The target is a Clp ATPase C-terminal domain-containing protein, and the chain shown may be a single domain of it. Its site is mostly helical, with loops along the edges, and mixes hydrophobic patches with charged and polar side chains.

Target sequence: MQGRLPIRVELRGLTRDDFHRILTEPQANLIKQQQALMETEGVELKFTESAIAAIAEVAEAANRMLDNIGARRLHTVIERVLADISFNAPEKAEEARRAGNPMYTYVVDEAHVRKVMTDLLQKQDLSRYVL

The starting design is a minibinder of 82 residues that meets this site with two helices.

Starting sequence: PSPRVRRIRRARREFRRRNLEPFDEYLDAYELYVTAKRSGDDVSEEELARYKAAKSEAYRAEQAQFQEMVREMRELVRRLSR

Predicted structure:
Amino acid sequence: MQGRLPIRVELRGLTRDDFHRILTEPQANLIKQQQALMETEGVELKFTESAIAAIAEVAEAANRMLDNIGARRLHTVIERVLADISFNAPEKAEEARRAGNPMYTYVVDEAHVRKVMTDLLQKQDLSRYVL
Amino acid sequence: PSPRVRRIRRARREFRRRNLEPFDEYLDAYELYVTAKRSGDDVSEEELARYKAAKSEAYRAEQAQFQEMVREMRELVRRLSR
């Protein structure tokens, strides 16, 4: 059974660097996926370098604290970071077009990421493990 | 919200749901590969090659799914702009 997993190995999970690579891989990273999706709705989505680093850091911390498979935590982090712009994208894009702009630009910065993740981790009783 | 906005929001939710499993499968294969790679002599070259191949296959499948879903979303937005 070649596809059958797994050996029960010691779970160390993905590192901060691993998450950063997954977020920024040139061809199929999660950041590019979100950018491509928002572009179809007329939103130019941007992340600062420090925002990406913060997302990777929080994903690693969440993975270690829960002793879970950390990869699924990355989707949750991204969804929470983008919740407001995802909901408002059609209306923001329309407003931009009426103002003469072909796209609405939205920038995710580190402060936003940390605020969202602090709120997320506190609601999950994980605040004792967050610096 | 307008009927256009509501249809776009619904399509985006469906797109997210369809994308979760392929991307999670890629991330799982990625984690297995890097764990095996970091295990050193505990994993043979043949085993490591199989993990790498599985990661590459999961990557290509996720890319194909993602590109198809972007095409579907772009087409929907185009139709709703007429």

Every structure and binding effect described here is computed, not measured. Each variant is made from the best design so far and compared with it. Edited positions always belong to the binder, and target residues are marked as such.

With N19→A, R38→K and F66→P, predicted binding goes down sharply, and no reliable pose emerges. N19 has no steady contact, R38 pairs with target D18, and F66 rests on target Q33 and A36. Proline probably disrupts the second helix, although the edits are not tested separately.

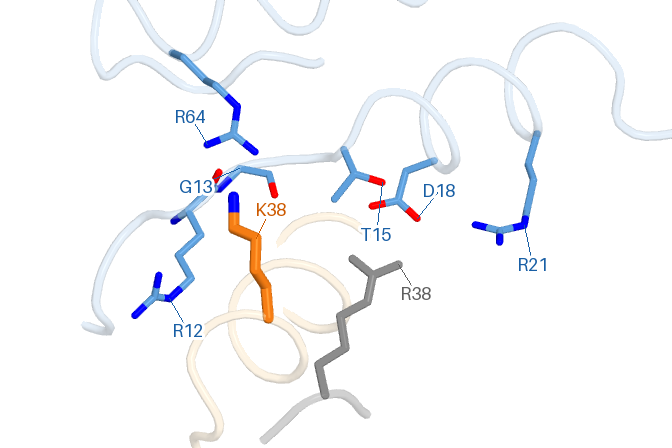
R38→K, laid onto the earlier pose near target D18 and R21, with the old side chain gray, the new one orange and target residues blue. Only one of the repeated predictions is pictured each time, with dashes for its possible hydrogen bonds; the text goes by what most predictions agree on, which may be fewer bonds.

The next variant carries L20→V, Y59→K and F66→L, and is predicted to be a much looser binder than the best design so far. The old side chains lie against target H75, A28 and Q33/A36, respectively, and the variant cannot be placed with confidence. Removing two aromatic rings together may cost too much packing.

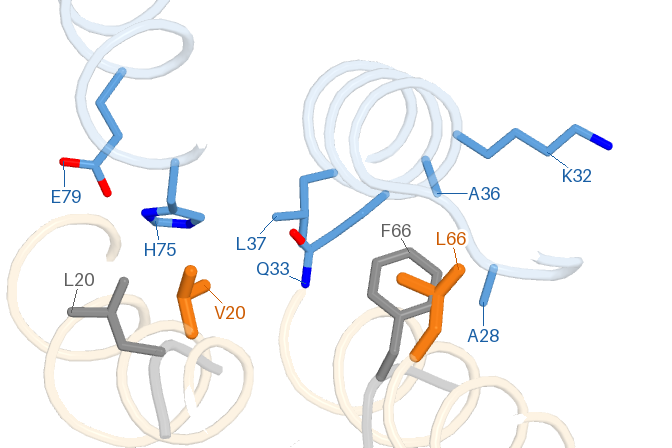
F66→L and L20→V, with target Q33, A36, L37 and H75.

Together, R9→I, F66→Y and M73→H appear beneficial to predicted binding. I9 gives up arginine's contacts with target F87 and E91 and packs against target P90. Y66 keeps a ring on target Q33 and adds a hydrogen bond to its backbone. H73 stays on target L37 and hydrogen-bonds to target E41, which methionine only packs against. Both may suit a partly polar surface, but the credit is shared, and all three edits are carried forward.

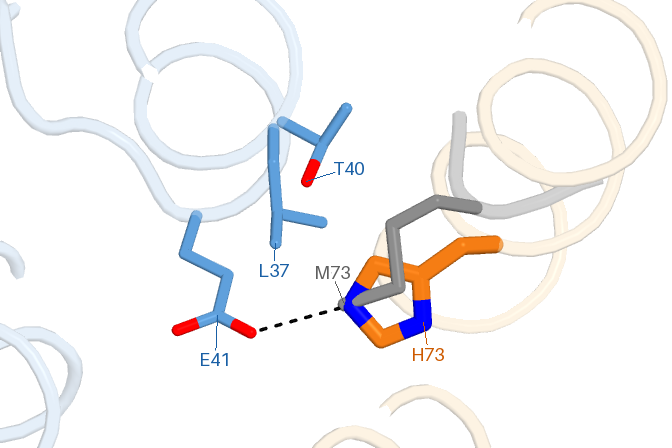
M73→H, with target L37, T40 and E41.

The computed outcome of R12→F, E31→F and A36→F is a large loss, with no dependable pose. Binder R12 forms a salt bridge with target E41 and a hydrogen bond to the backbone of target S86, while E31 bonds to the backbone of target A71. Phenylalanine can make none of these bonds. Binder A36 has no steady contact to lose.

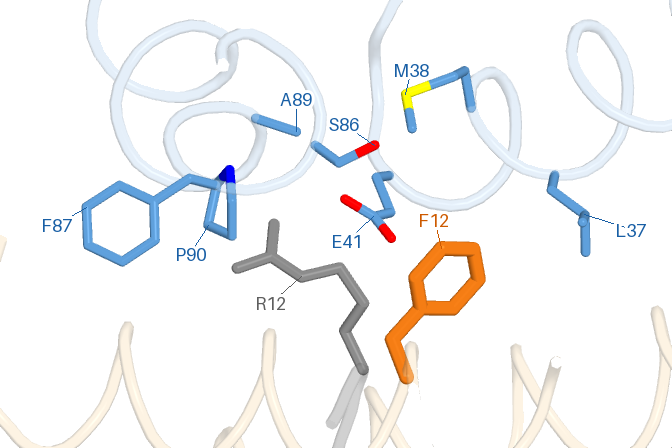
R12→F, with target L37, E41 and S86.

D24→H is expected to improve binding. In the first helix, aspartate forms a salt bridge with target R72. Histidine still packs against that arginine and hydrogen-bonds to both it and target H75. A ring that can reach both residues seems to suit this spot better than a negative charge. The edit is kept, and because it is made alone, the gain is its own.

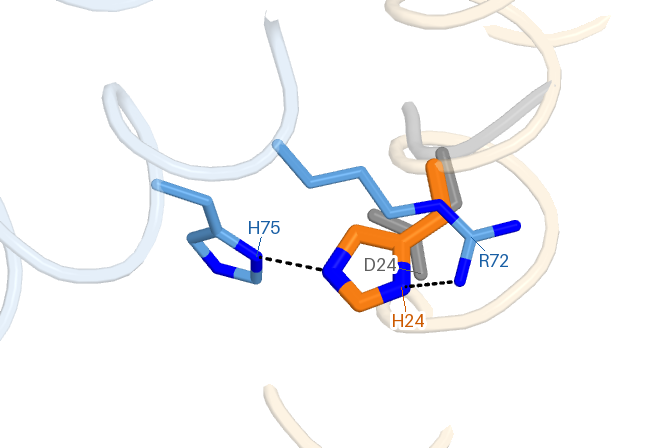
D24→H, with target R72 and H75.

Predicted binding under R12→G, L27→V and R38→I is severely impaired, and the pose is uncertain. Glycine removes the arginine that lies across target L37, M38 and S86 and pairs with target E41. Valine shortens the side chain resting on target A71 and R72, and isoleucine cannot pair with target D18. Any of these could contribute.

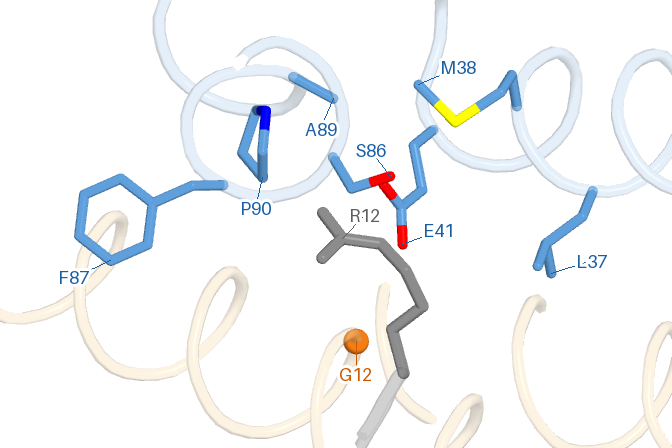
R12→G, with target L37, M38, E41 and S86.

With Y26→L, Y30→F and V70→F, predicted binding falls steeply. Position 26 only grazes the target before and after. F30 stays on target I22 and P26 but lacks the hydroxyl that bonds to target E25. F70 presses against target Q33, A36 and L37, where valine makes little contact. The binder shifts, and its F23 leaves target L30 and H75, perhaps because the added bulk displaces the helices.

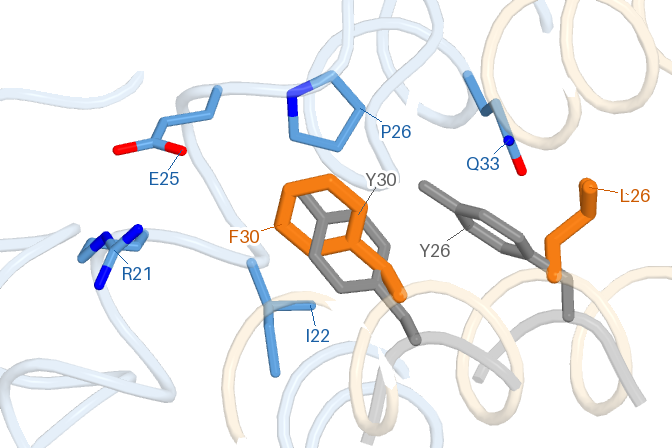
Y30→F and Y26→L, with target I22, E25, P26 and Q33.

The variant with R16→Y, L27→N and E31→D is modelled as a far looser binder. Y16 keeps a hydrogen bond to target Q34 and gains packing on target L37, but loses the bond to target S86. N27 retains target A71 but not R72. D31 still bonds to the backbone of target A71, yet no longer packs against target L14 and G70. Shorter or more polar side chains may fill this patch poorly.

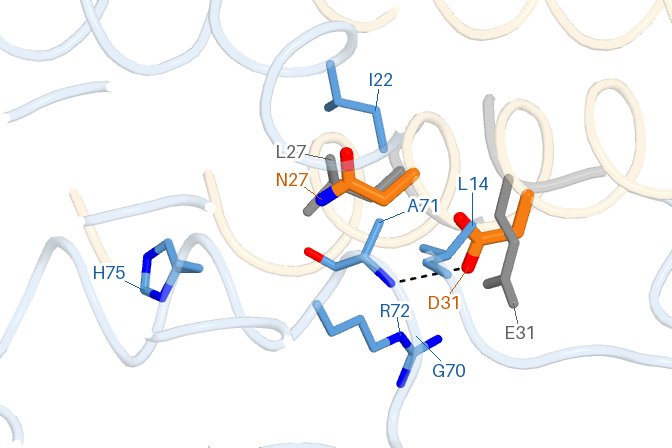
E31→D and L27→N, with target L14, G70, A71 and R72.

R4→L, R38→I and E62→L appear detrimental to computed binding. The edits remove salt bridges to target E94 and D18 and a hydrogen bond to target Q33, respectively, and the replacements make little or no contact. These polar partners seem to offer hydrophobic side chains nothing in return.

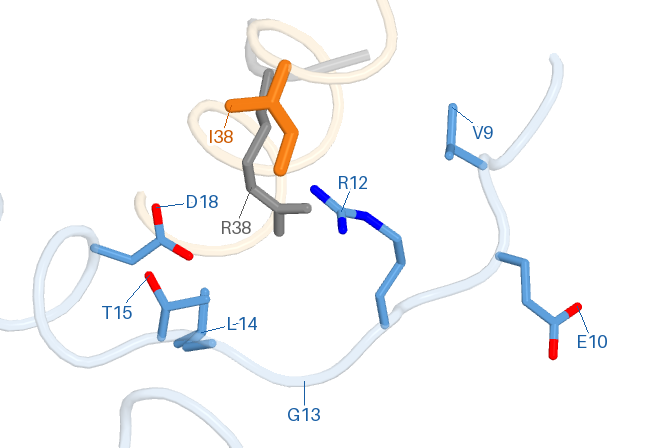
R38→I, with target R12, T15 and D18.

The predicted outcome of T35→V is essentially no change. Threonine packs against target E10, whereas the similarly sized valine only brushes target V9 and L14. The hydroxyl seems dispensable, and T35 stays.

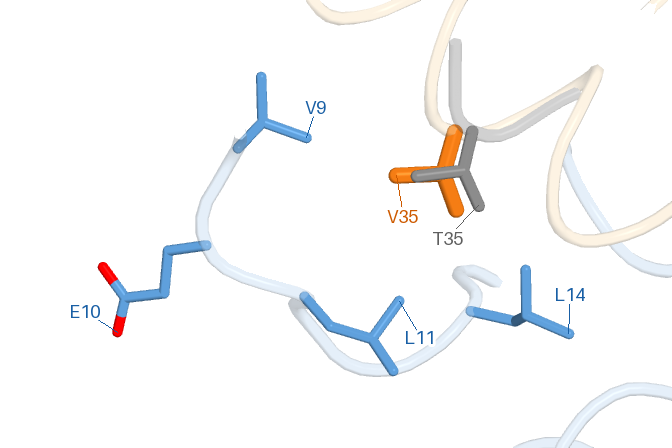
T35→V, with target V9, E10 and L14.

T35→I, S39→A and Q63→D are expected to leave binding much as it is. I35 moves from target E10 to L5, A39 trades a hydrogen bond with target E10 for packing on target V9, and position 63 remains marginal. The gains and losses may cancel, and the edits are not kept.

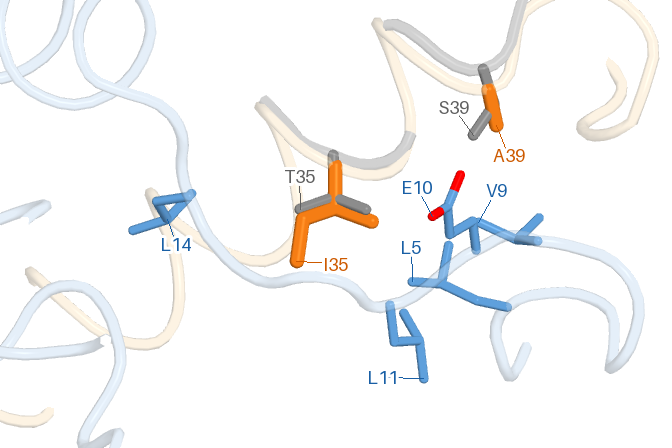
T35→I and S39→A, with target L5, V9 and E10.

Modelled binding under R12→Y, L27→Q and T35→Y is greatly impaired, and no trustworthy pose is found. Tyrosine cannot reproduce the salt bridge from binder R12 to target E41. Glutamine puts a polar group where leucine meets target A71, and Y35 adds bulk near target E10. Their separate effects are unknown.

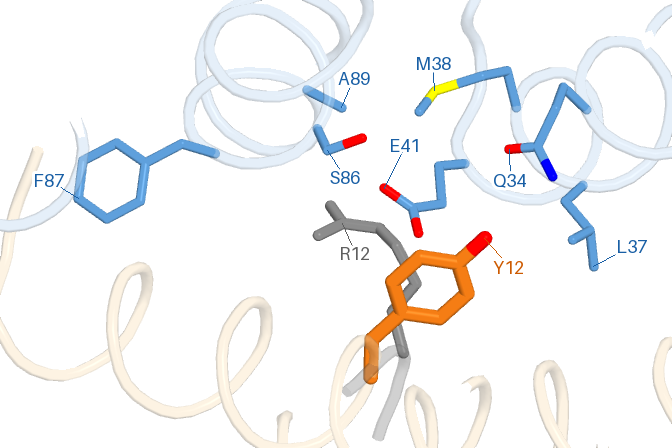
R12→Y, with target M38, E41 and S86.

With F23→T, T35→L and R38→K, predicted binding goes up. T23 keeps contact with target H75 but releases target L30, which binder L27 now covers. L35 leaves target E10 for the hydrophobic L11 and L14, and binder V34 gains packing on target L14 and I22. K38 preserves the salt bridge to target D18 and also packs against it. Better hydrophobic packing plausibly outweighs the lost bond between binder H24 and target H75. All three edits are carried forward, and the presence of R38→K suggests that it was not the main problem in the first variant.

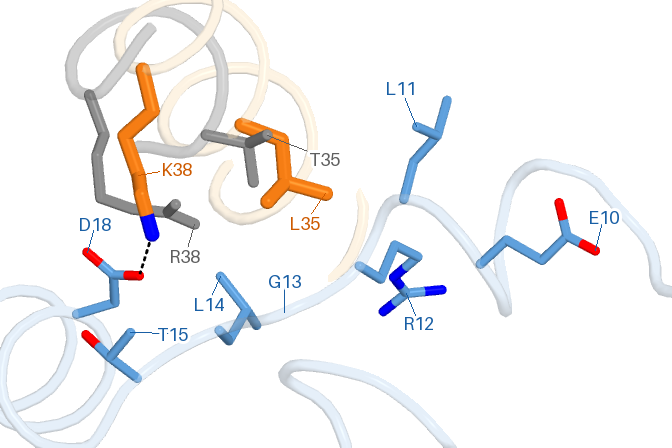
R38→K and T35→L, with target L11, L14 and D18.

Y30→M, S39→A and V77→I give a binder predicted to be about as tight as the best design so far. M30 holds target I22 but loses target P26 and the hydrogen bond to target E25. A39 picks up target V9, and I77 rests on target E41 as valine does. The bond to E25 therefore seems nonessential, although the edits are not adopted.

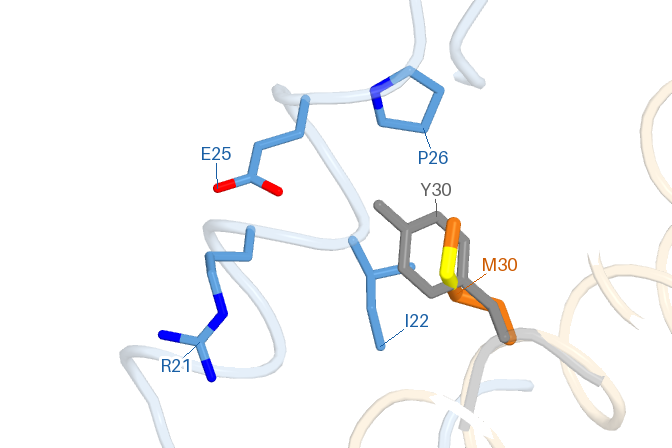
Y30→M, with target I22, E25 and P26.

V34→I appears inconsequential for predicted binding. Both side chains sit against target L14, D18 and I22, so the extra carbon finds no new partner. Contacts gained elsewhere bring no clear benefit, and valine remains.

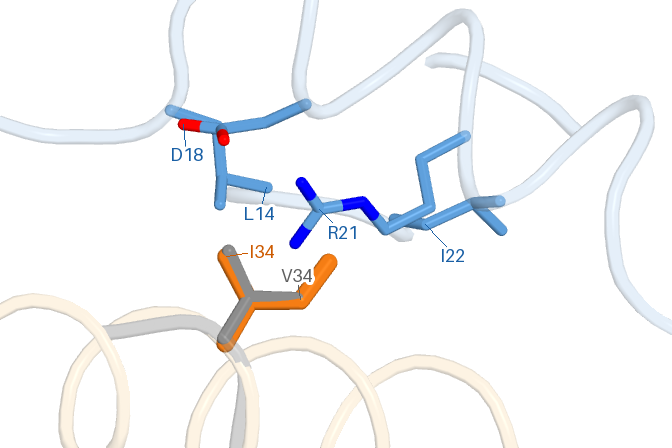
V34→I, with target L14, D18 and I22.

The computed outcome of R16→E, L20→R and E62→Q is little change. E16 loses the hydrogen bonds to target Q34 and S86, while R20 gains packing on target H75 and a salt bridge to target E79, which may compensate. Q62 keeps the hydrogen bond to target Q33, which needs no charge. None is retained.

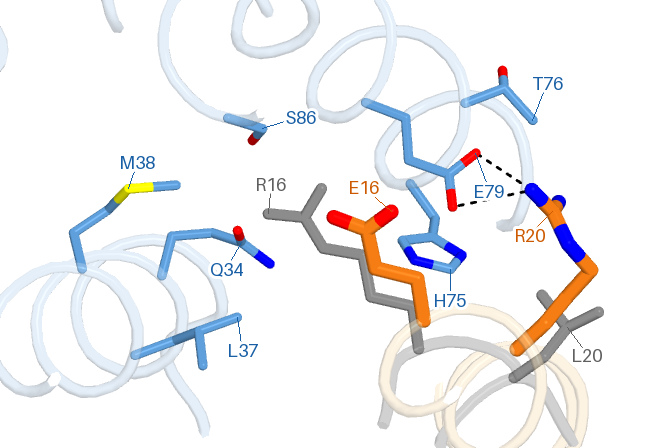
R16→E and L20→R, with target Q34, H75, E79 and S86.

Y59→D is expected to leave binding about the same. Tyrosine, in the second helix, lies on target P26 and A28 and bonds to the backbone of the latter. Aspartate packs against target P26 and Q27 and bonds to the backbone at target Q27 and A28. This loop seems to accept either way of engaging it, and tyrosine stays.

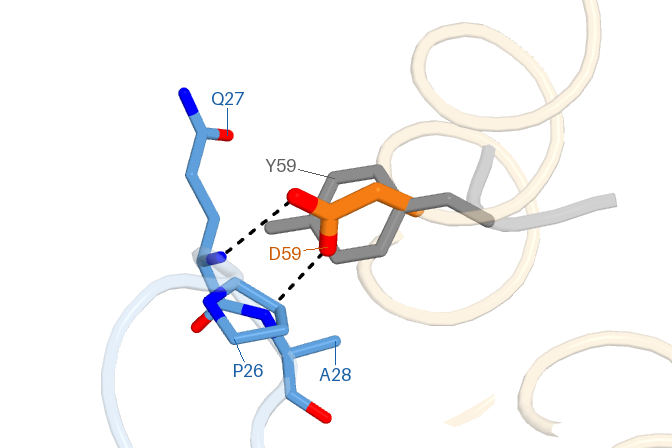
Y59→D, with target P26, Q27 and A28.

Predicted binding under F15→I, T23→V and D28→A is roughly preserved. I15 nearly loses touch with target L37, V23 meets target H75 as threonine does, and binder A28 gives up the salt bridge to target R72. The contacts do not explain why these losses cost so little. The edits are set aside.

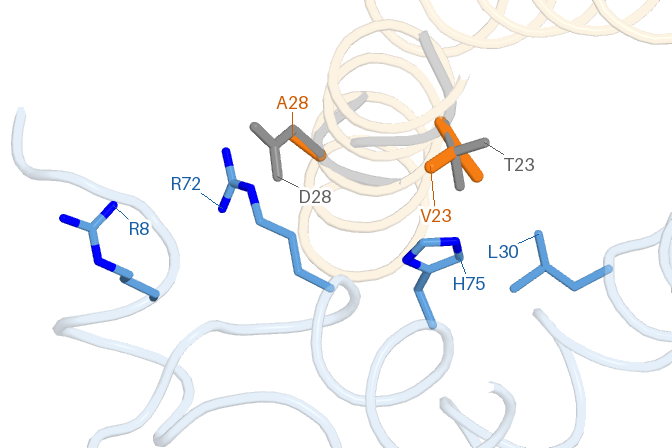
T23→V and D28→A, with target R72 and H75.

With L27→F, E31→R and L35→R, predicted binding drops heavily, leaving no reliable pose. Phenylalanine may crowd the space that leucine fills at target L30 and A71. R31 reverses a charge that pairs with target R8, and R35 brings a charge to the hydrophobic target L11 and L14. Each is a plausible cause.

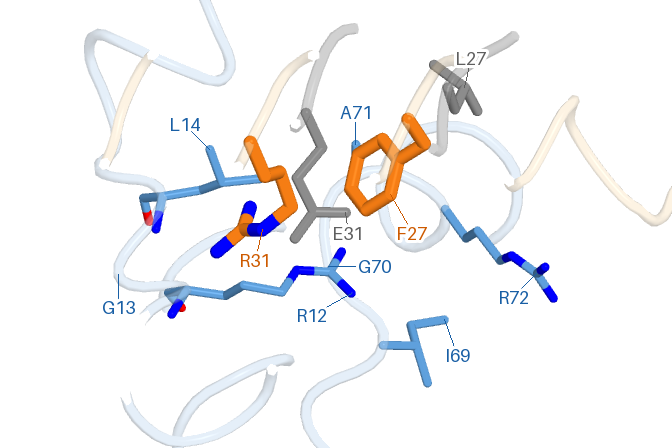
L27→F and E31→R, laid onto the earlier pose near target L14, G70, A71 and R72.

The best design overall combines R9→I, F23→T, D24→H, T35→L, R38→K, F66→Y and M73→H. It is predicted to bind far better than the starting design, and its interface is modelled with confidence.

Final sequence: PSPRVRRIIRARREFRRRNLEPTHEYLDAYELYVLAKKSGDDVSEEELARYKAAKSEAYRAEQAQYQEMVREHRELVRRLSR

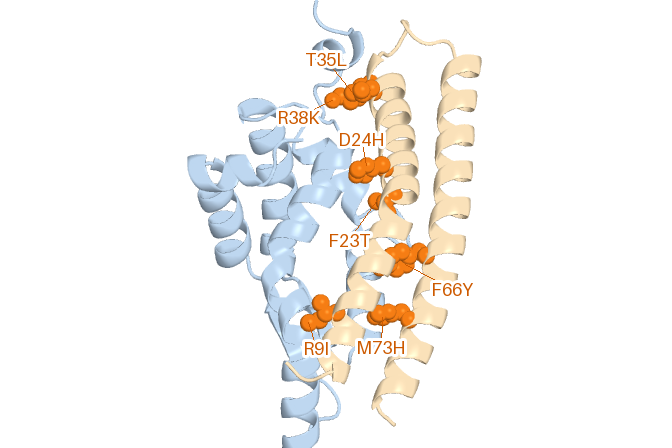
The final complex, with the target pale blue, the binder pale orange and side chains that differ from the start as orange spheres.

The predictions favor a first helix with arginine at 12 for target E41 and S86, leucine at 27 for target L30 and A71, and glutamate at 31 for target R8, L14 and the A71 backbone. Every variant that changes one of these fares far worse, though always with other edits present. They also favor histidine at 24 against target R72, the only gain traced to a single edit. Aliphatic residues at 34 and 35 suit the patch around target L11, L14 and I22, and a positive charge at 38 suits target D18. On the second helix, they favor tyrosine at 66 and histidine at 73, rings that can hydrogen-bond to target Q33 and E41. Binder positions 23, 34 and 59 accept some variation.

The predictions argue against proline within a helix, hydrophobic replacements for the polar contacts at binder positions 12, 31 and 38, and probably extra bulk at 70. What they favor is a close fit on the hydrophobic patches, held by polar side chains that reach the target's charges and backbone.